A site made of an exposed β-strand beside helices poses two chemical problems at once. The strand offers backbone groups that need precisely placed hydrogen-bond partners, while the helices offer nonpolar surface, with charged side chains around its rim. Here the site belonged to thiamine pyrophosphokinase from Fulvivirga, and the binder was a nanobody. All structures and outcomes below were computed, so they are plausible predictions that no experiment has checked.

Target sequence: MSSHHIVRDEQEPALLLLNQDYSTDLLGNLLEWSPTVIIDSEIANAVGNGGFKVDIVIGTEKKLVEAKGFLQAQEPVKYLSKNESDDSFLQALYYLSAANYKAINVLADINDKYVNESQPFLPKLTIVFYGDGYKWYFVKDATFKKWLKAGQKIKLFDTGLLTDYKNLKENKSELIVVQDGQAELSVTTPGFWLGETI

Starting nanobody: DVQLVESGGGLVQAGGSLGLSCAASGTIDKVIVMGWYRQAPGKQREMVATSLSEDDPLYADSAKGRFTISRDNAKNTVYLQMNSLKPEDTAVYYCNYLILLSEYYMKFYWGQGTQVTVSS

Backbone model:
Amino acid sequence: MSSHHIVRDEQEPALLLLNQDYSTDLLGNLLEWSPTVIIDSEIANAVGNGGFKVDIVIGTEKKLVEAKGFLQAQEPVKYLSKNESDDSFLQALYYLSAANYKAINVLADINDKYVNESQPFLPKLTIVFYGDGYKWYFVKDATFKKWLKAGQKIKLFDTGLLTDYKNLKENKSELIVVQDGQAELSVTTPGFWLGETI
Amino acid sequence: DVQLVESGGGLVQAGGSLGLSCAASGTIDKVIVMGWYRQAPGKQREMVATSLSEDDPLYADSAKGRFTISRDNAKNTVYLQMNSLKPEDTAVYYCNYLILLSEYYMKFYWGQGTQVTVSS
């Protein structure tokens, strides 16, 4: 079928590295499908010898000049300039949305700023954060139901949203699966950020 | 050297409407993204609406159903029509462009802002 000359490059999540605080096993798994790799210019020195292709660098003009020095062997590379007051996460979301990507994996700790910046993109872009031993994603429903093993840990980004749960017990800021089987929880909002241990 | 200039801000009664525009000056090859942000006193800057060239616009939940973004690529101009305005829409509104400067170089630009005040 001639419509099948569709290139499916937007099917792979883009990979955004905002810091160096990740395991080599996690990085290797995320690189397996050859995603578009975007980095913050502040980590260009550390990743320039990392043995994987960097496609896009985001940073101030000064930092991009420095990054070019560390990434010469990887050209062509695209450079996205920002002002010092702008953050690389939001700039990446704009670029990826305009380039018709449907998903992004982010190596960074989830926080209030990133959650707020993500909100308008959620209808069109699946965003996953990998940080602090958790995989964080947005559940587009007031309920979460998933088969999980006893002892697995999950979190809500905003713990105040929690209204009810089954097959889970609270331990400080975490919910721990009680027995193998379906774990369930409900929140007050039509969607929420959920973290699962990785 | 690109400059973004917003216009159309002002004082309006609750329930009223206001149209904002932002024009880019200077030599521009291609504008990839045009958008609107706002910042109320004591709050973080938030996205209001974003125009993507090939896709439906993005809207913050607070803007959906009330605000409409549109763009004129020939004039490098973006518009924001704001209807059913509420006092909580009071903020400085900024336009923001992502501009392709060469095949391998892109840059974000911000306007200076225009004040919108909605009286109760």

Residues are numbered sequentially along each chain, without an antibody numbering scheme. At the start, the binder's CDR3 residues Y104, M106 and F108 paired backbone to backbone with the target strand at Y79 and S81. Binder V33, Y37 and T50 gathered around the target's helical Y94, and CDR2 reached toward target K124. This design served as the current lead until a candidate outranked it.

With F108→N in CDR3, predicted affinity was essentially unchanged. The phenylalanine had rested against target L80, Q91 and Y94. Asparagine gave up that packing but kept the backbone bond to target S81 and hydrogen-bonded to Q91, while binder L98 picked up L80. These gains may have offset the lost ring. The swap was not kept.

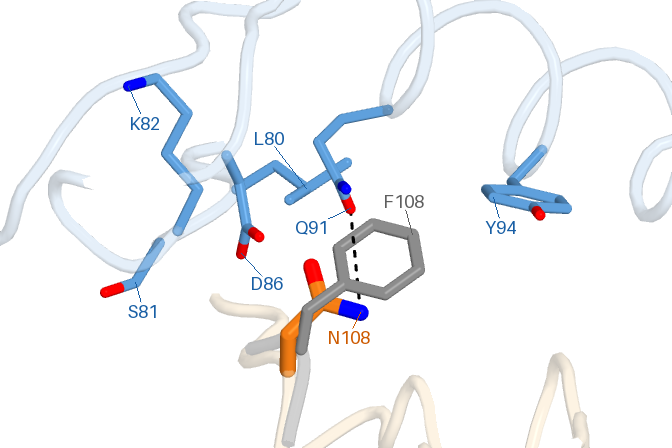
F108→N near target L80, S81, Q91 and Y94, with the old side chain in gray, the new one in orange and target residues in blue. Each close-up shows one of several predicted models, with close polar atoms joined by dashes; some don't hold up in repeat predictions, and the text doesn't count them.

D56→T in CDR2 ranked level with the current lead. The aspartate's backbone hydrogen bond to target K124 disappeared, threonine found no steady partner, and binder M106 gained contact with target K78. The lost bond was apparently easy to spare or replace, and the lead stood.

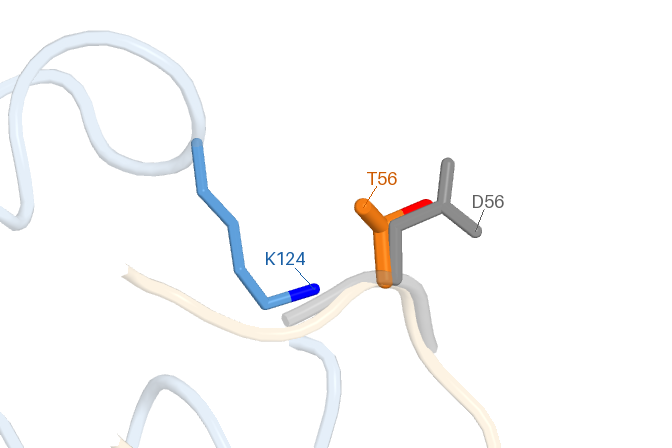
D56→T beside target K124.

D29→R + D56→S was expected to be a stronger binder. Position 29, in CDR1, had no steady target contact before or after, and serine retained the backbone bond to target K124. The visible gain lay elsewhere, as binder L98 settled against target L80 and Y95. Removing two negative charges and adding a positive one may also have helped, but neither swap could be credited alone. This became the current lead.

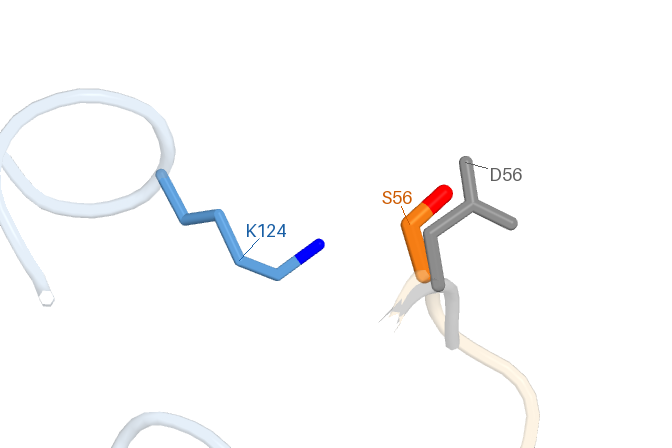
D56→S beside target K124.

L98→S + M106→F was predicted to destabilize the complex severely. Both original CDR3 side chains had packed against target L80 and Y95, and the new candidate could not be placed with confidence. Serine may have left a gap, or the rigid phenyl ring may have fitted badly where flexible methionine had lain.

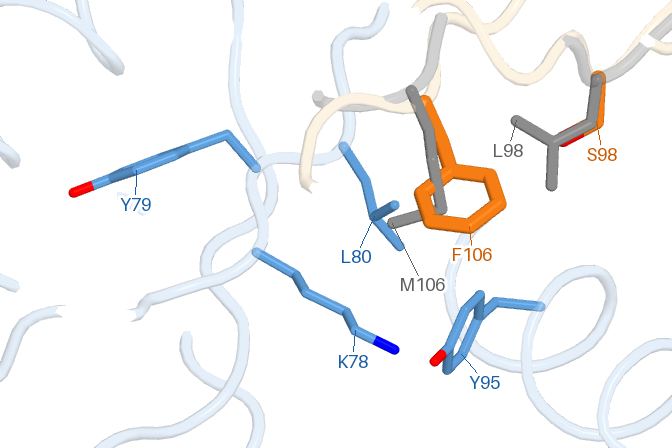
L98→S + M106→F near target K78, Y79, L80 and Y95.

Predicted affinity fell sharply with L98→V + F108→I, and no reliable binding geometry emerged. The original pair had covered target L80, Q91, Y94 and Y95. Both replacements were nonpolar but smaller and branched close to the backbone, suggesting that shape mattered as well as hydrophobicity.

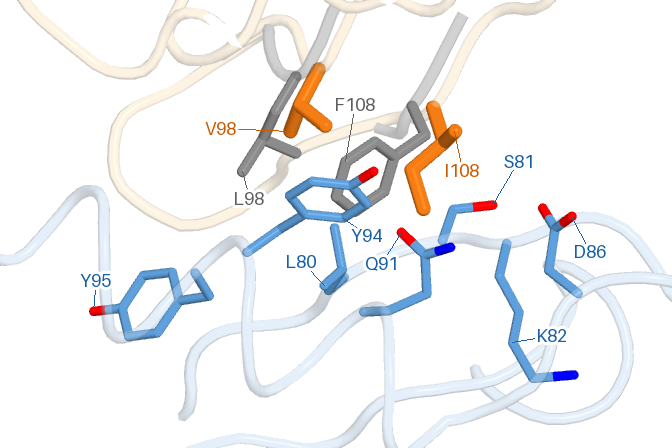
L98→V + F108→I near target L80, Q91, Y94 and Y95.

E54→L in CDR2 was predicted to diminish binding. The glutamate had made no steady target contact, and leucine only grazed target A98, while binder S56 gained a hydrogen bond to target K124. These contacts did not explain the decline, though leaving a nonpolar side chain largely exposed is often costly.

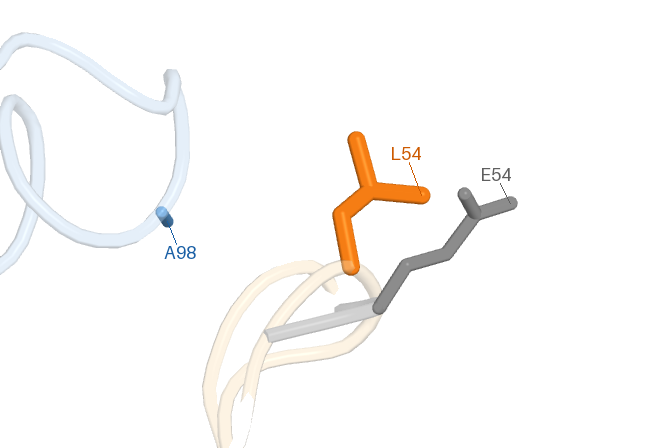
E54→L beside target A98.

S56→L + Y104→H + Y105→M ranked far lower. Leucine lost the backbone bond to target K124. Histidine kept the strand pairing with target Y79 but lost the packing on P76. Methionine still lay against target Y79, yet had no hydroxyl to replace the tyrosine's hydrogen bonds to E61 and S81. Binder L52, L58 and L98 each shed a contact too, so a new bond from binder T50 to target Y94 was probably poor compensation.

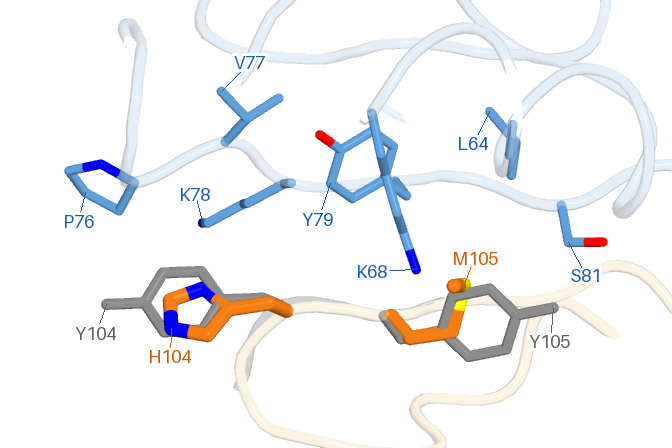
Y104→H + Y105→M near target P76, K78, Y79 and S81.

L52→I + L58→I + F108→Q was expected to be a much weaker binder. In CDR2, I52 still touched target S97 and A98, while I58 kept F121 and traded K124 for P120. Glutamine at 108 exchanged packing for a bond to target Q91, as asparagine had done harmlessly. This time, however, binder L98 lost target Y95, and binder S56 and Y105 lost their bonds to target K124 and S81. The cost may have come from these scattered losses.

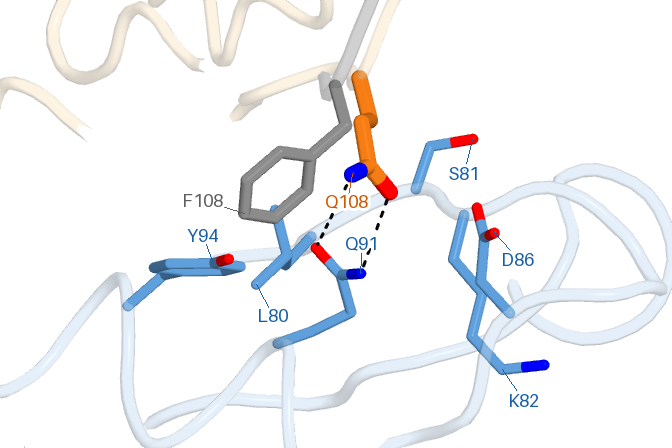
F108→Q near target L80, S81, Q91 and Y94.

V33→M + K107→L was predicted to diminish binding drastically, leaving the nanobody's position uncertain. In the current lead, CDR1's V33 only brushed target Y94 and A98, whereas CDR3's K107 formed a salt bridge with target E61 and lay against S81. Leucine could not supply that charge, and the longer methionine may have crowded the helix. Either could have been responsible.

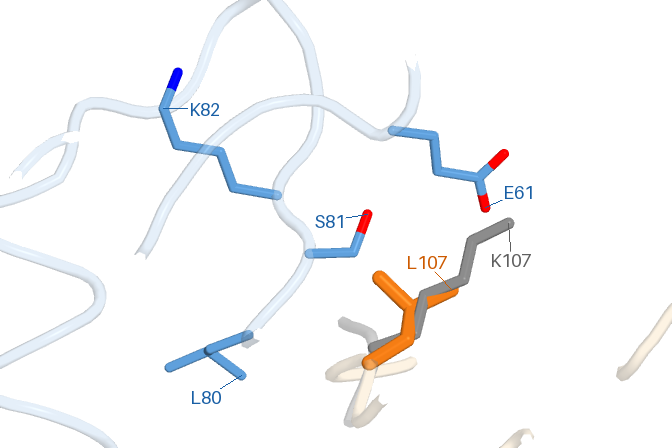
K107→L near target E61, L80, S81 and K82.

For T50→V + Y105→H, predicted affinity fell. Valine, similar in shape to CDR2's threonine, still packed on target Y94. Histidine kept the contact with target Y79 and the hydrogen bond to S81 but lost the bond to E61, perhaps because it was too short. Binder L98 and F108 also came away from target L80.

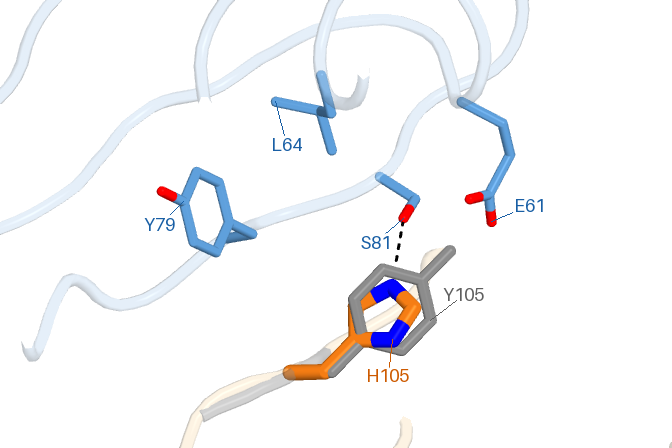
Y105→H near target E61, L64, Y79 and S81.

L52→M + Y104→K ranked far below the current lead, with no trustworthy model of the complex. The leucine had sat against target S97 and A98, and the tyrosine against P76. Both replacements were flexible, and the lysine added positive charge near target K78, but the cause remained unresolved.

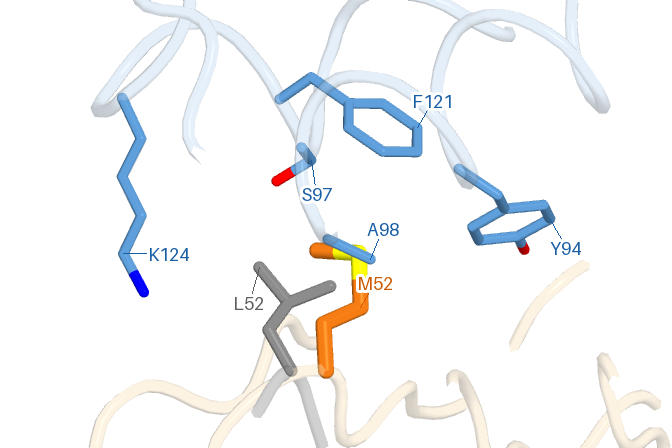
L52→M near target Y94, S97, A98, F121 and K124.

D55→N + Y104→R + Y105→V was predicted to destabilize the complex. In CDR2, D55 had by now only faint contacts, including target K102 and K124, and asparagine had no steady ones. Arginine preserved both the packing on target P76 and the backbone pairing with Y79. Valine scarcely reached Y79 and lost the bonds to target E61 and S81, making position 105 a plausible, though unisolated, source of the decline.

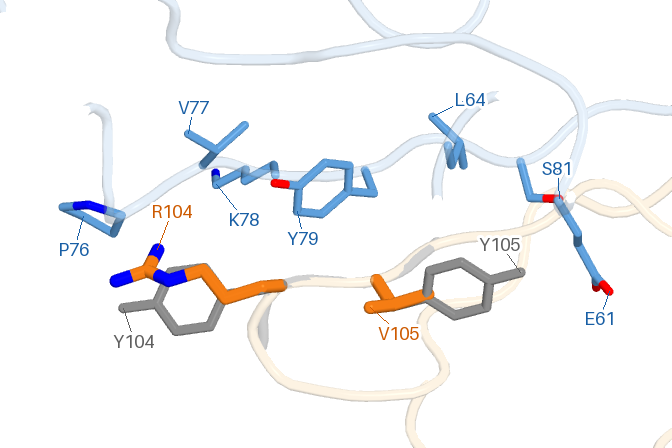
Y104→R + Y105→V near target E61, P76, Y79 and S81.

Predicted affinity dropped steeply with D55→F + S56→Y + L98→Y, and the model settled on no dependable arrangement. Two aromatic rings replaced small polar residues near target K124, and a third replaced the leucine against target L80 and Y95. Crowding at either place was a reasonable guess.

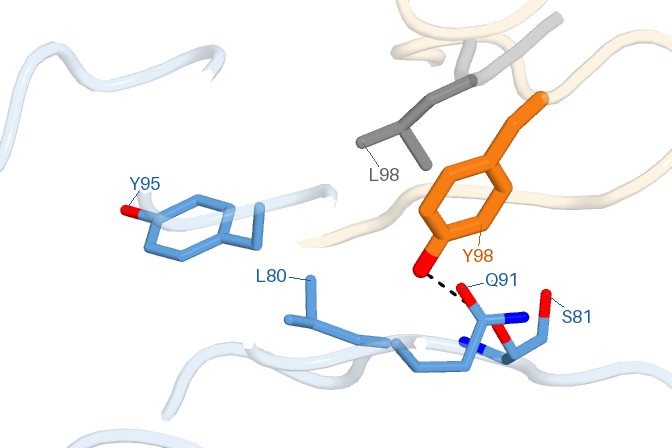
L98→Y near target L80, S81, Q91 and Y95.

K30→R + L100→E + M106→A was predicted to boost binding. CDR3's L100 had lacked a steady partner, but glutamate formed a salt bridge with target K78. Position 30 in CDR1, previously without contact, now put an arginine near that same lysine, a potentially repulsive pairing. Alanine gave up methionine's packing on target L80 and Y95 while keeping both backbone pairings. Binder L98 and F108 also left L80, and binder Y105 lost its bond to target S81. The salt bridge may have outweighed these losses, although it was never tested alone. All three swaps passed into the current lead.

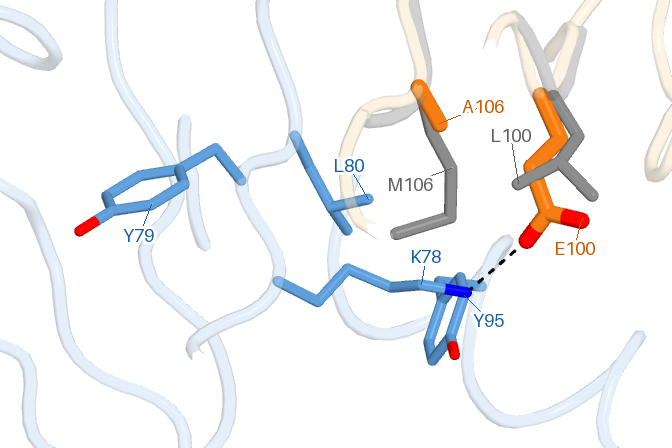
L100→E + M106→A near target K78, Y79, L80 and Y95.

P57→H in CDR2 ranked higher and was kept. Proline had made no steady contact, histidine merely skimmed target K124, and binder S56 lost its backbone bond to that lysine. Contacts did not account for the gain, though removing proline's backbone constraint may have let the loop relax.

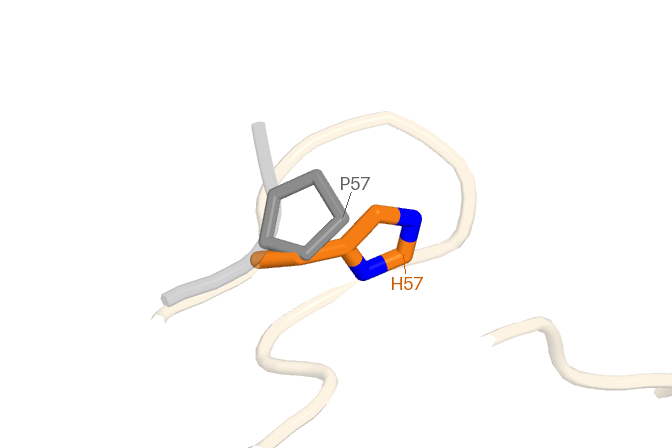
P57→H, with no target residue close enough to be drawn.

The best design overall therefore carried D29→R + K30→R + D56→S + P57→H + L100→E + M106→A. It ranked far above the start, with a confidently predicted interface.

Final nanobody: DVQLVESGGGLVQAGGSLGLSCAASGTIRRVIVMGWYRQAPGKQREMVATSLSEDSHLYADSAKGRFTISRDNAKNTVYLQMNSLKPEDTAVYYCNYLIELSEYYAKFYWGQGTQVTVSS

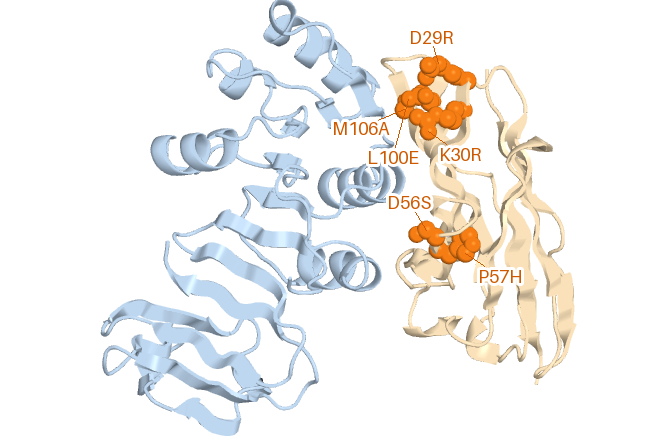
The whole final complex, with the target in pale blue, the binder in pale orange and side chains that differ from the start as orange spheres.

For this target, the predictions favored a CDR3 whose backbone at 104, 106 and 108 paired with target Y79 and S81. Alanine sufficed at 106 in the best design, and 108 accepted either phenylalanine or asparagine. Around the strand, they favored tyrosine at binder 104 against target P76, tyrosine at 105 and lysine at 107 facing target E61, and an acid at 100 facing target K78. On the helical side, binder V33, Y37, T50 and F108 surrounded target Y94, with leucines at 52, 58 and 98 covering A98, F121 and Y95 respectively. Small polar serine suited binder 56 near target K124.

The predictions argued against leucine at binder 54 and against losing either partner of target E61. Every candidate that replaced binder L52, L98, Y104 or Y105 also ranked lower, but always with other swaps present, so these were positions to treat cautiously without proof that each was essential.